User: The target is the DUF627 domain-containing protein from Morella rubra.

Target sequence: MLECNRALAALQRGNHTKALKLIKESISRHSSDNISNHGSAILHRALGDIHFKTAALIVDSNTKCKHLNHAAEAARQALAFSKKSIPLALFHAKVLFELAAIHDDNKGYQEVIQECERALMIEDPTDPIKDSIFEEDIIRRTHRSFDPRISD

Starting minibinder: LELIIKKALKAVKGAKSHEELRKIVKAALREHDAEAEREGLTKEETNRGRAEIFIALDKQFLKQ

This is the structural model for those sequences.
Amino acid sequence: MLECNRALAALQRGNHTKALKLIKESISRHSSDNISNHGSAILHRALGDIHFKTAALIVDSNTKCKHLNHAAEAARQALAFSKKSIPLALFHAKVLFELAAIHDDNKGYQEVIQECERALMIEDPTDPIKDSIFEEDIIRRTHRSFDPRISD
Amino acid sequence: LELIIKKALKAVKGAKSHEELRKIVKAALREHDAEAEREGLTKEETNRGRAEIFIALDKQFLKQ
Repeated sequence: MLECNRALAALQRGNHTKALKLIKESISRHSSDNISNHGSAILHRALGDIHFKTAALIVDSNTKCKHLNHAAEAARQALAFSKKSIPLALFHAKVLFELAAIHDDNKGYQEVIQECERALMIEDPTDPIKDSIFEEDIIRRTHRSFDPRISD
Repeated sequence: LELIIKKALKAVKGAKSHEELRKIVKAALREHDAEAEREGLTKEETNRGRAEIFIALDKQFLKQ
């Protein structure tokens, strides 16, 4: 059972506010329950994805950075529940890269390199199913809905 | 840097193991560092290029 499916569906429809509300409700509901570390990692990854995609639509640097910082925090939380996930580590690195690019900051780029190197050295990685869920959603959106001249 | 990334992307399509992927990434990083030194790039510019190499190749890590 994927608690994040409703939130990700809202995100796919472009309703970032609803997606954010739904995922926060799911996280709150499961923070006091007997949910697996795996399930908690998925919920925080979904929160991170929503913020990351929201940041992509924002032109104002300060607002963009607020969402990217939230995405990075969500990625760190997800990694706290699933430290050996290569896809979570790479998502975290991608968020850090966007932050570093805005600040043009060597320390930021060093953090990206360190996270990518850590991900490259992971043995016996976990959570491949969760990553195929997010990857499948991105592929479906890119392939089927990506025509800027057709409003559908 | 763009040429280095393009060559690495072609090479990773043939990679069959995580170890082969690591070797291709390390080779791209070495080529970038050598070019950065010849061109007199700053530390910031060199590290930006390294990060770009990792990010450009990240999807191949997921397919292993």

All structures and binding changes here come from computational prediction, not laboratory measurement.

What happens when binder Asp58 goes to Lys?

Model: Asp58 to Lys is predicted to bind worse. Asp58, on the binder's third helix, rests against target Leu90. The variant cannot be placed reliably on the target, so contacts offer no explanation. The starting sequence remains the working design.

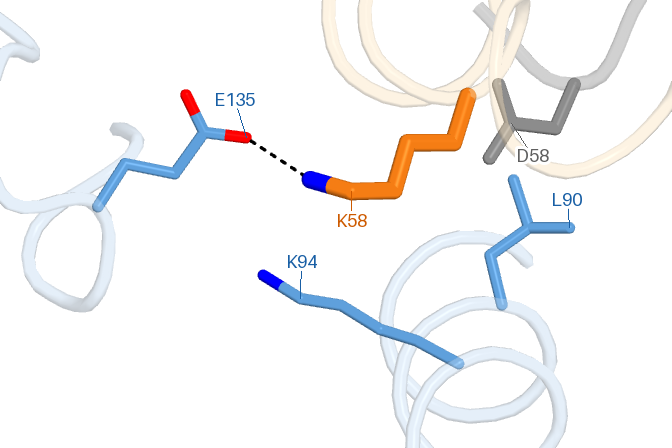
Binder Asp58 to Lys, with the old side chain gray, the new one orange, and target Leu90, Lys94 and Glu135 blue. These views use one predicted model apiece and draw its polar contacts as dashes; the text follows the consensus of the predictions, so the two can differ.

User: What about Ile55 to Glu with Leu62 to Phe?

Model: Predicted binding is weaker, and both are dropped. On the third helix, Ile55 sits against target Ala93, Phe97 and Val112, and Leu62 against Pro87 and Leu90. The variant's placement is uncertain. Burying a charge in a hydrophobic patch is plausibly costly, but neither mutation is isolated.

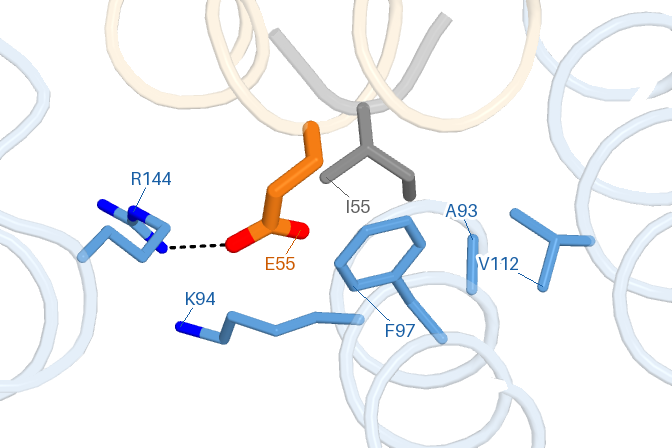
Binder Ile55 to Glu near target Ala93, Lys94, Phe97 and Val112.

User: And Arg22 to Lys with Glu44 to Thr?

Model: This pair scores far above the working design and replaces it. On the second helix, Lys22 still touches target Leu120 but lacks the arginine's hydrogen bond to its backbone. On the third, Glu44 touches only target Asn106, whereas Thr44 also meets Asp104 and Tyr109. A small neutral residue may suit acidic Asp104 better than glutamate does, though either mutation could contribute.

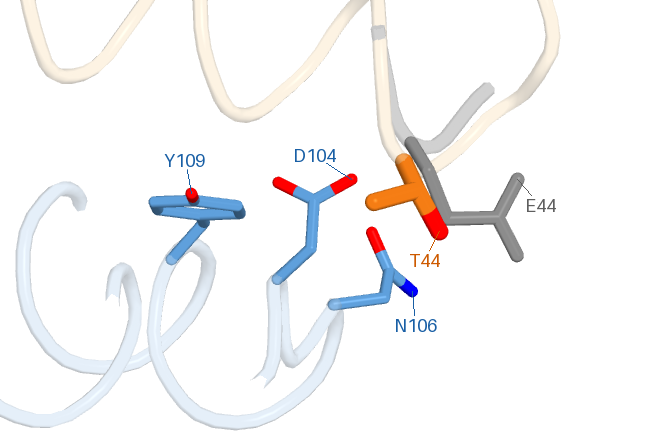
Binder Glu44 to Thr beside target Asp104, Asn106 and Tyr109.

User: What does Arg30 to Ala do?

Model: Predicted binding is essentially unchanged. Neither side chain at this second-helix position makes lasting contact with the target, which probably explains why. The working design keeps Arg30.

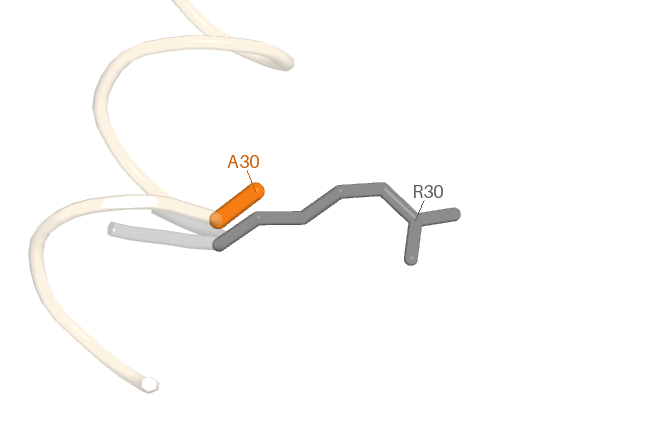
Binder Arg30 to Ala, with no target residue near enough to draw.

User: How about Lys22 to Leu with Arg48 to Gln?

Model: This step scores about level and is not adopted. Leu22 preserves the contact with target Leu120, which binder Phe54 now also reaches. On the third helix, Gln48 stays against target Tyr109 but gives up the arginine's salt bridge to Asp104, so that bridge seems dispensable in this combination.

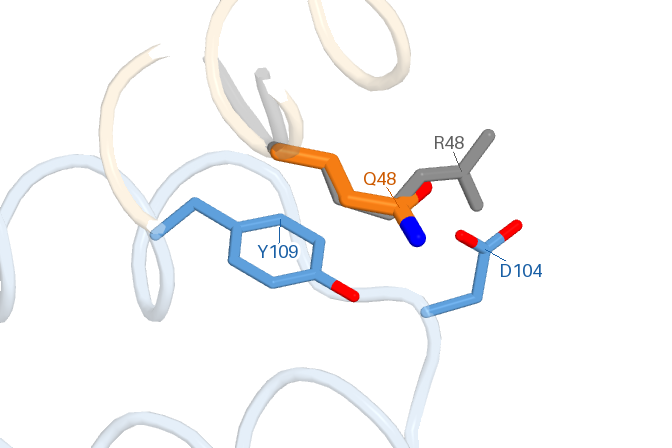
Binder Arg48 to Gln beside target Asp104 and Tyr109.

User: And Arg48 to Lys with Asp58 to Glu?

Model: Predicted binding holds steady, and the working design stands. Lys48 touches target Tyr109 without bridging to Asp104. Glu58, longer than aspartate, keeps target Leu90 and adds a salt bridge to Lys94. The lost and gained bridges may cancel, or both may matter little.

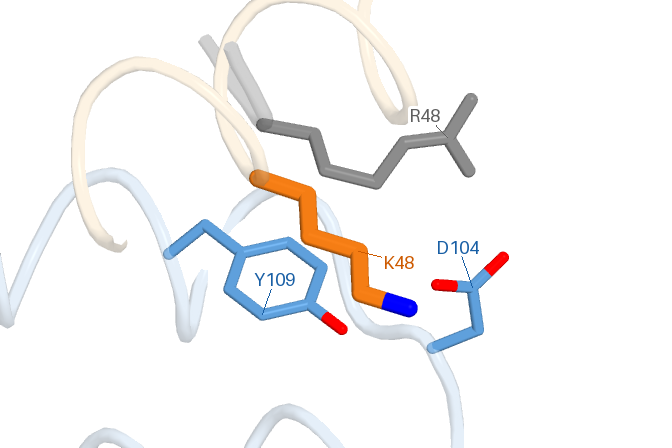
Binder Arg48 to Lys with target Asp104 and Tyr109.

User: What comes of Leu62 to Trp?

Model: It is predicted to bind about equally well, so Leu62 stays. The leucine lies against target Ile86, Pro87 and Leu90, while tryptophan only grazes Leu90. The contacts do not explain why losing that packing costs so little.

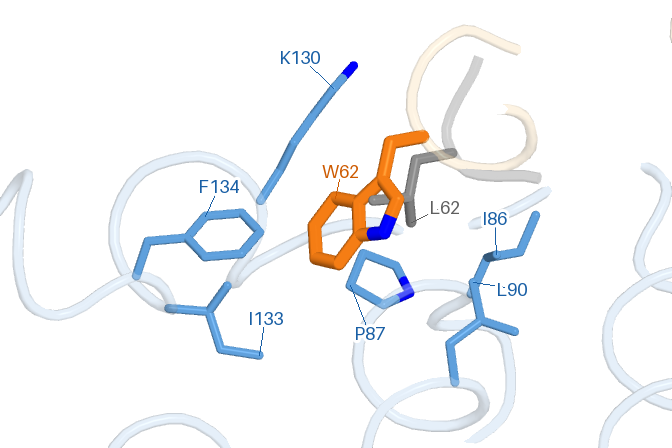
Binder Leu62 to Trp near target Ile86, Pro87, Leu90 and Phe134.

User: What about Thr44 to Tyr with Ile55 to Val?

Model: Together they are predicted to destabilize the complex greatly, and neither is kept. Thr44 fits against target Asp104, Asn106 and Tyr109, and Ile55 against Ala93, Lys94, Phe97 and Val112. No dependable arrangement emerges for the variant. Added bulk at 44, reduced hydrophobic surface at 55, or both could be responsible.

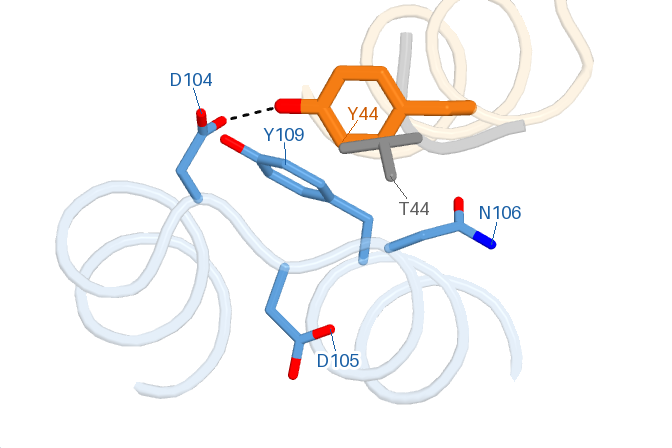
Binder Thr44 to Tyr near target Asp104, Asp105, Asn106 and Tyr109.

User: How does Arg48 to Ile fare?

Model: Predicted binding is much weaker, so Arg48 stays. Isoleucine still touches target Tyr109 but cannot form the Asp104 salt bridge. Binder Thr44, Phe54 and Ile55 also lose target Asp104, Ile113 and Val112, respectively. Since the Gln and Lys variants tolerate losing the bridge, a likelier cause is that a nonpolar, beta-branched residue here disturbs how the helix sits.

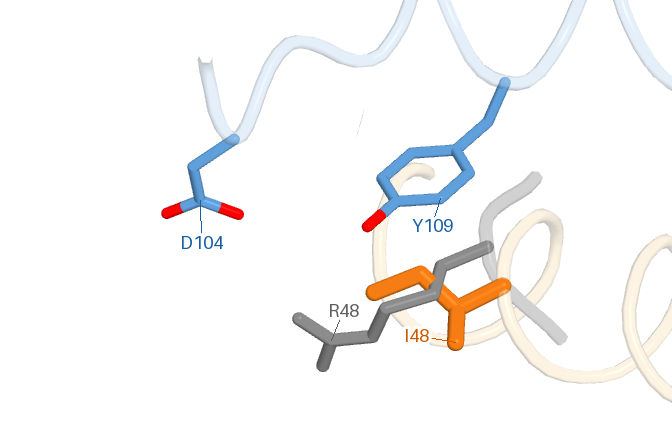
Binder Arg48 to Ile beside target Asp104 and Tyr109.

User: And Thr44 to Tyr alone?

Model: It scores far below the working design and is discarded. Tyrosine keeps threonine's partners, adds target Asp105 and hydrogen bonds to Asp104, while binder Arg48 loses its bridge to Asp104. The large ring may crowd this polar site despite the added contacts. This mutation could by itself account for the earlier loss alongside Val55.

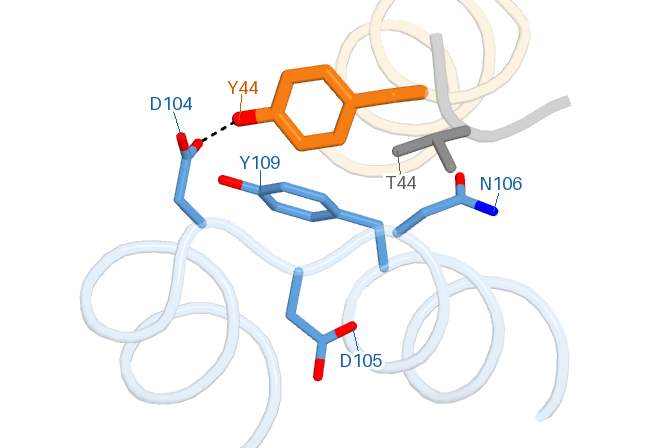
Binder Thr44 to Tyr among target Asp104, Asp105, Asn106 and Tyr109.

User: What does Lys22 to Ala do?

Model: It makes no appreciable difference to predicted binding, and Lys22 is retained. Alanine loses the lysine's contact with target Leu120, suggesting that this contact contributes little.

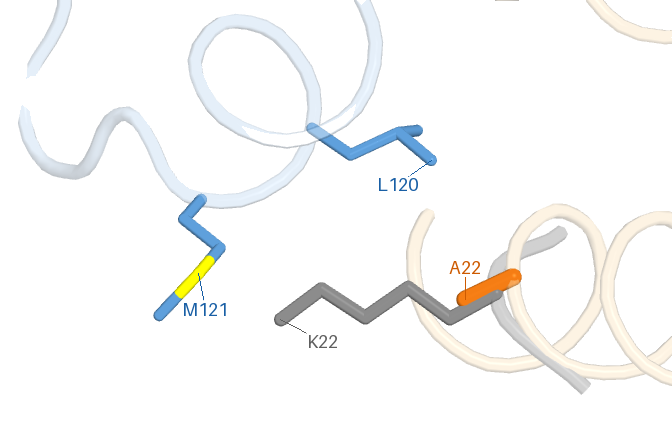
Binder Lys22 to Ala near target Leu120 and Met121.

User: How about His18 to Arg?

Model: His18 to Arg is predicted to bind better and joins the working design. On the second helix, histidine touches target Leu120 and hydrogen bonds to its backbone. Arginine does both and also bonds to the backbone of Ala119, while binder Leu21 comes against Leu120. Its reach and multiple hydrogen-bond donors probably suit the backbone carbonyls there.

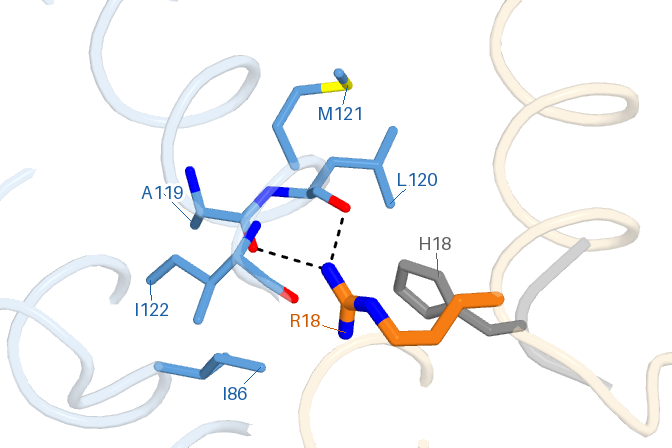
Binder His18 to Arg near target Ile86, Ala119, Leu120 and Met121.

User: And Leu9 to Ile with Leu62 to Ile?

Model: The pair is comparable by the score and is not carried forward. Position 9, on the first helix, has no persistent target contact either way. Ile62 trades target Ile86, Pro87 and Leu90 for Glu135. Elsewhere, gains may offset losses: binder Asp58 bridges to target Lys94, and Ala51 and Leu57 gain packing, but Arg18 loses its Ala119 bond and Leu120 packing, and Ile55 leaves target Ala93.

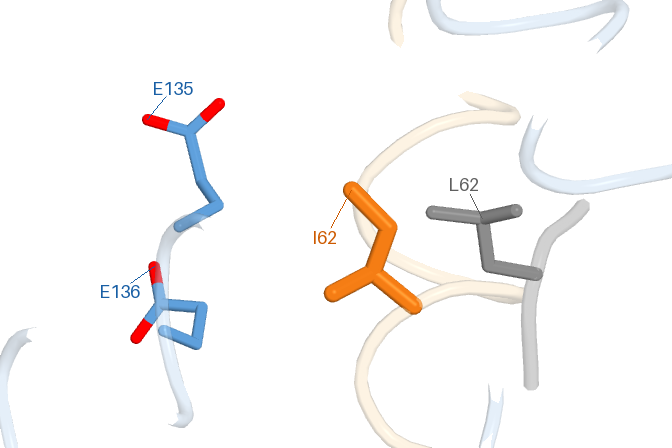
Binder Leu62 to Ile near target Glu135 and Glu136, with the old binder overlaid on the new pose.

User: What happens with Phe54 to Ile?

Model: Predicted binding is stronger, and Ile54 enters the working design. On the third helix, phenylalanine lies against target Ile113, Cys116 and Glu117, whereas isoleucine meets Cys116 and Leu120. Binder Arg48 gains target Phe97 and Ile55 gains Cys116, suggesting that the smaller side chain lets the helix settle more snugly. Meanwhile, binder Arg18 trades target Leu120 for Ile86, and binder Phe61 leaves Leu90.

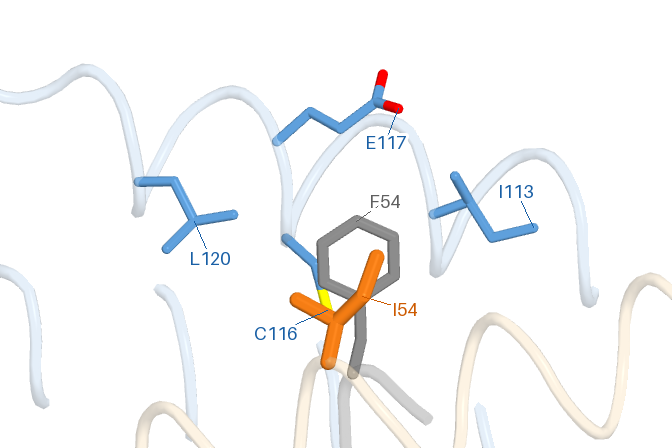
Binder Phe54 to Ile with target Ile113, Cys116, Glu117 and Leu120.

User: What about Leu62 to Met?

Model: It scores about the same, so Leu62 remains. Methionine keeps target Ile86 and Pro87 but not Leu90, and binder Lys43 loses target Asn106. A flexible hydrophobic side chain appears to be an adequate substitute.

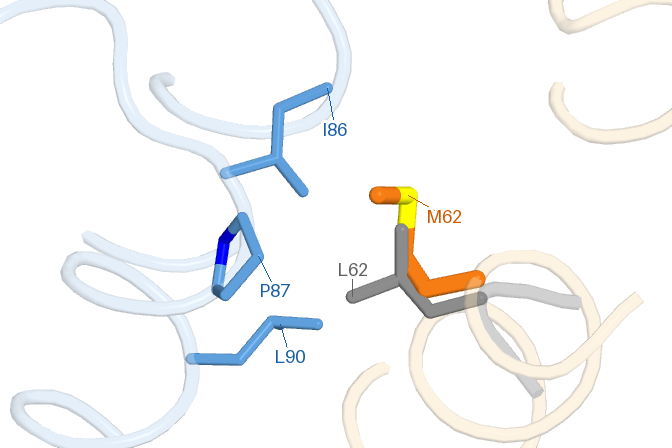
Binder Leu62 to Met beside target Ile86, Pro87 and Leu90.

User: And Leu62 to Gly?

Model: This mutation is predicted to destabilize the complex and is rejected. Glycine has no side chain to cover target Ile86, Pro87 and Leu90. Binder Ile54 also loses target Leu120, and Ile55 loses Cys116. Because other replacements shed contacts at 62 without penalty, glycine's tendency to loosen helices may be part of the cost.

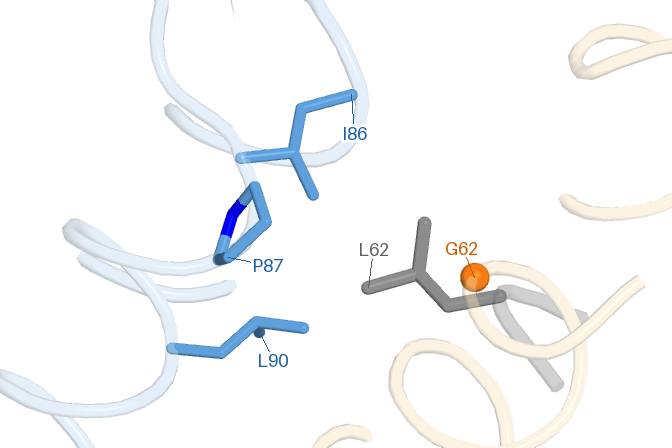
Binder Leu62 to Gly beside target Ile86, Pro87 and Leu90.

User: How does Ala51 to Val with Ile55 to Trp fare?

Model: Predicted binding stays similar, and neither is adopted. Val51, on the third helix, keeps target Phe97 and Val112 and adds Ile113. Trp55 keeps target Cys116 but exchanges Ala93, Phe97 and Val112 for Leu90 and Lys94, hydrogen bonding to the Leu90 backbone. Binder Ile54 loses target Leu120. One like-charge pairing appears, binder Glu19 with target Glu123, as another disappears, binder Lys59 with target Lys94. The surface seems to accept this larger pair without rewarding it.

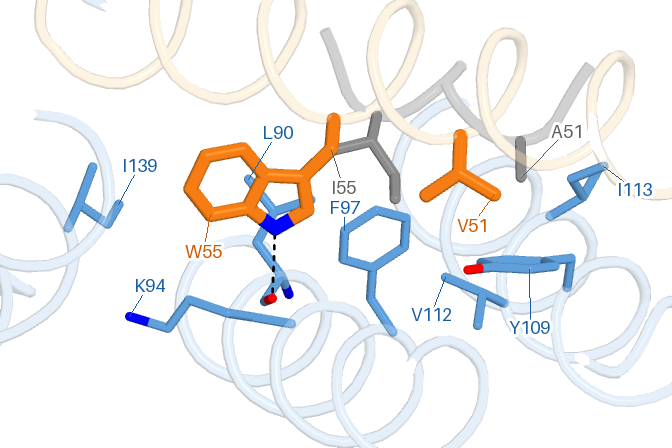
Binder Ile55 to Trp and Ala51 to Val near target Leu90, Lys94, Phe97, Val112 and Ile113.

User: What about Glu52 to Ile with Leu62 to Lys?

Model: This step is inferior by the score, and both mutations are dropped. Ile52, on the third helix, touches target Phe97 just as glutamate does. Lys62 leaves the leucine's hydrophobic patch and sits near target Lys94. The binder shifts: Arg18, Leu21 and Arg48 lose target Ile86, Leu120 and Phe97, respectively, while new contacts form with target Ile122, Tyr109 and Ile113. Repulsion between the lysines is a plausible cause, though Ile52 may share responsibility.

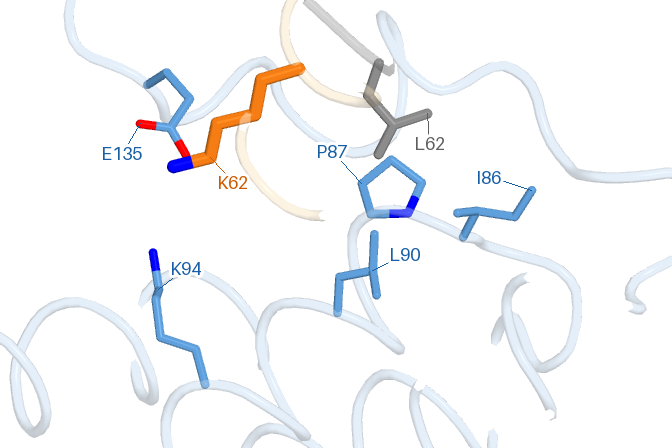
Binder Leu62 to Lys near target Ile86, Pro87, Leu90, Lys94 and Glu135.

User: Which design is best overall?

Model: The best carries His18 to Arg, Arg22 to Lys, Glu44 to Thr and Phe54 to Ile. It is predicted to bind far better than the starting design, with a confidently modelled interface.

Final sequence: LELIIKKALKAVKGAKSREELKKIVKAALREHDAEAEREGLTKTETNRGRAEIIIALDKQFLKQ

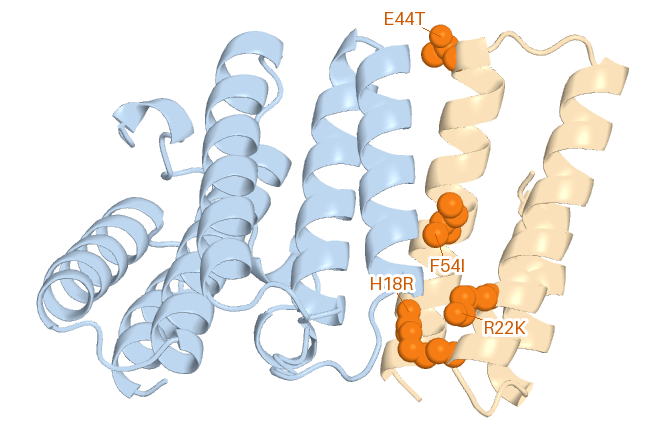
The final complex, with the target pale blue, the binder pale orange and side chains that differ from the start as orange spheres.

User: What does this target want from a binder?

Model: The predictions favor a helix with a compact hydrophobic center: binder Ala51, Ile54 and Ile55 covering target Ala93, Phe97, Val112, Cys116 and Leu120. Isoleucine is preferred over phenylalanine at 54. Binder Leu62 extends this face to target Ile86, Pro87 and Leu90, and several hydrophobic replacements are tolerated there.

Around target Asp104, Asn106 and Tyr109, they favor small, neutral threonine at binder position 44 and a long polar side chain at 48, with binder Asn47 hydrogen bonding to Asn106. On the second helix, arginine is preferred over histidine at 18, although its partners vary and it ends up against target Ile86. Binder positions 22 and 30 appear permissive.

The predictions disfavor tyrosine at 44, isoleucine at 48, lysine at 58 and glycine at 62. Glutamate at 55 and lysine at 62 also look worth avoiding, though that inference rests on paired mutations.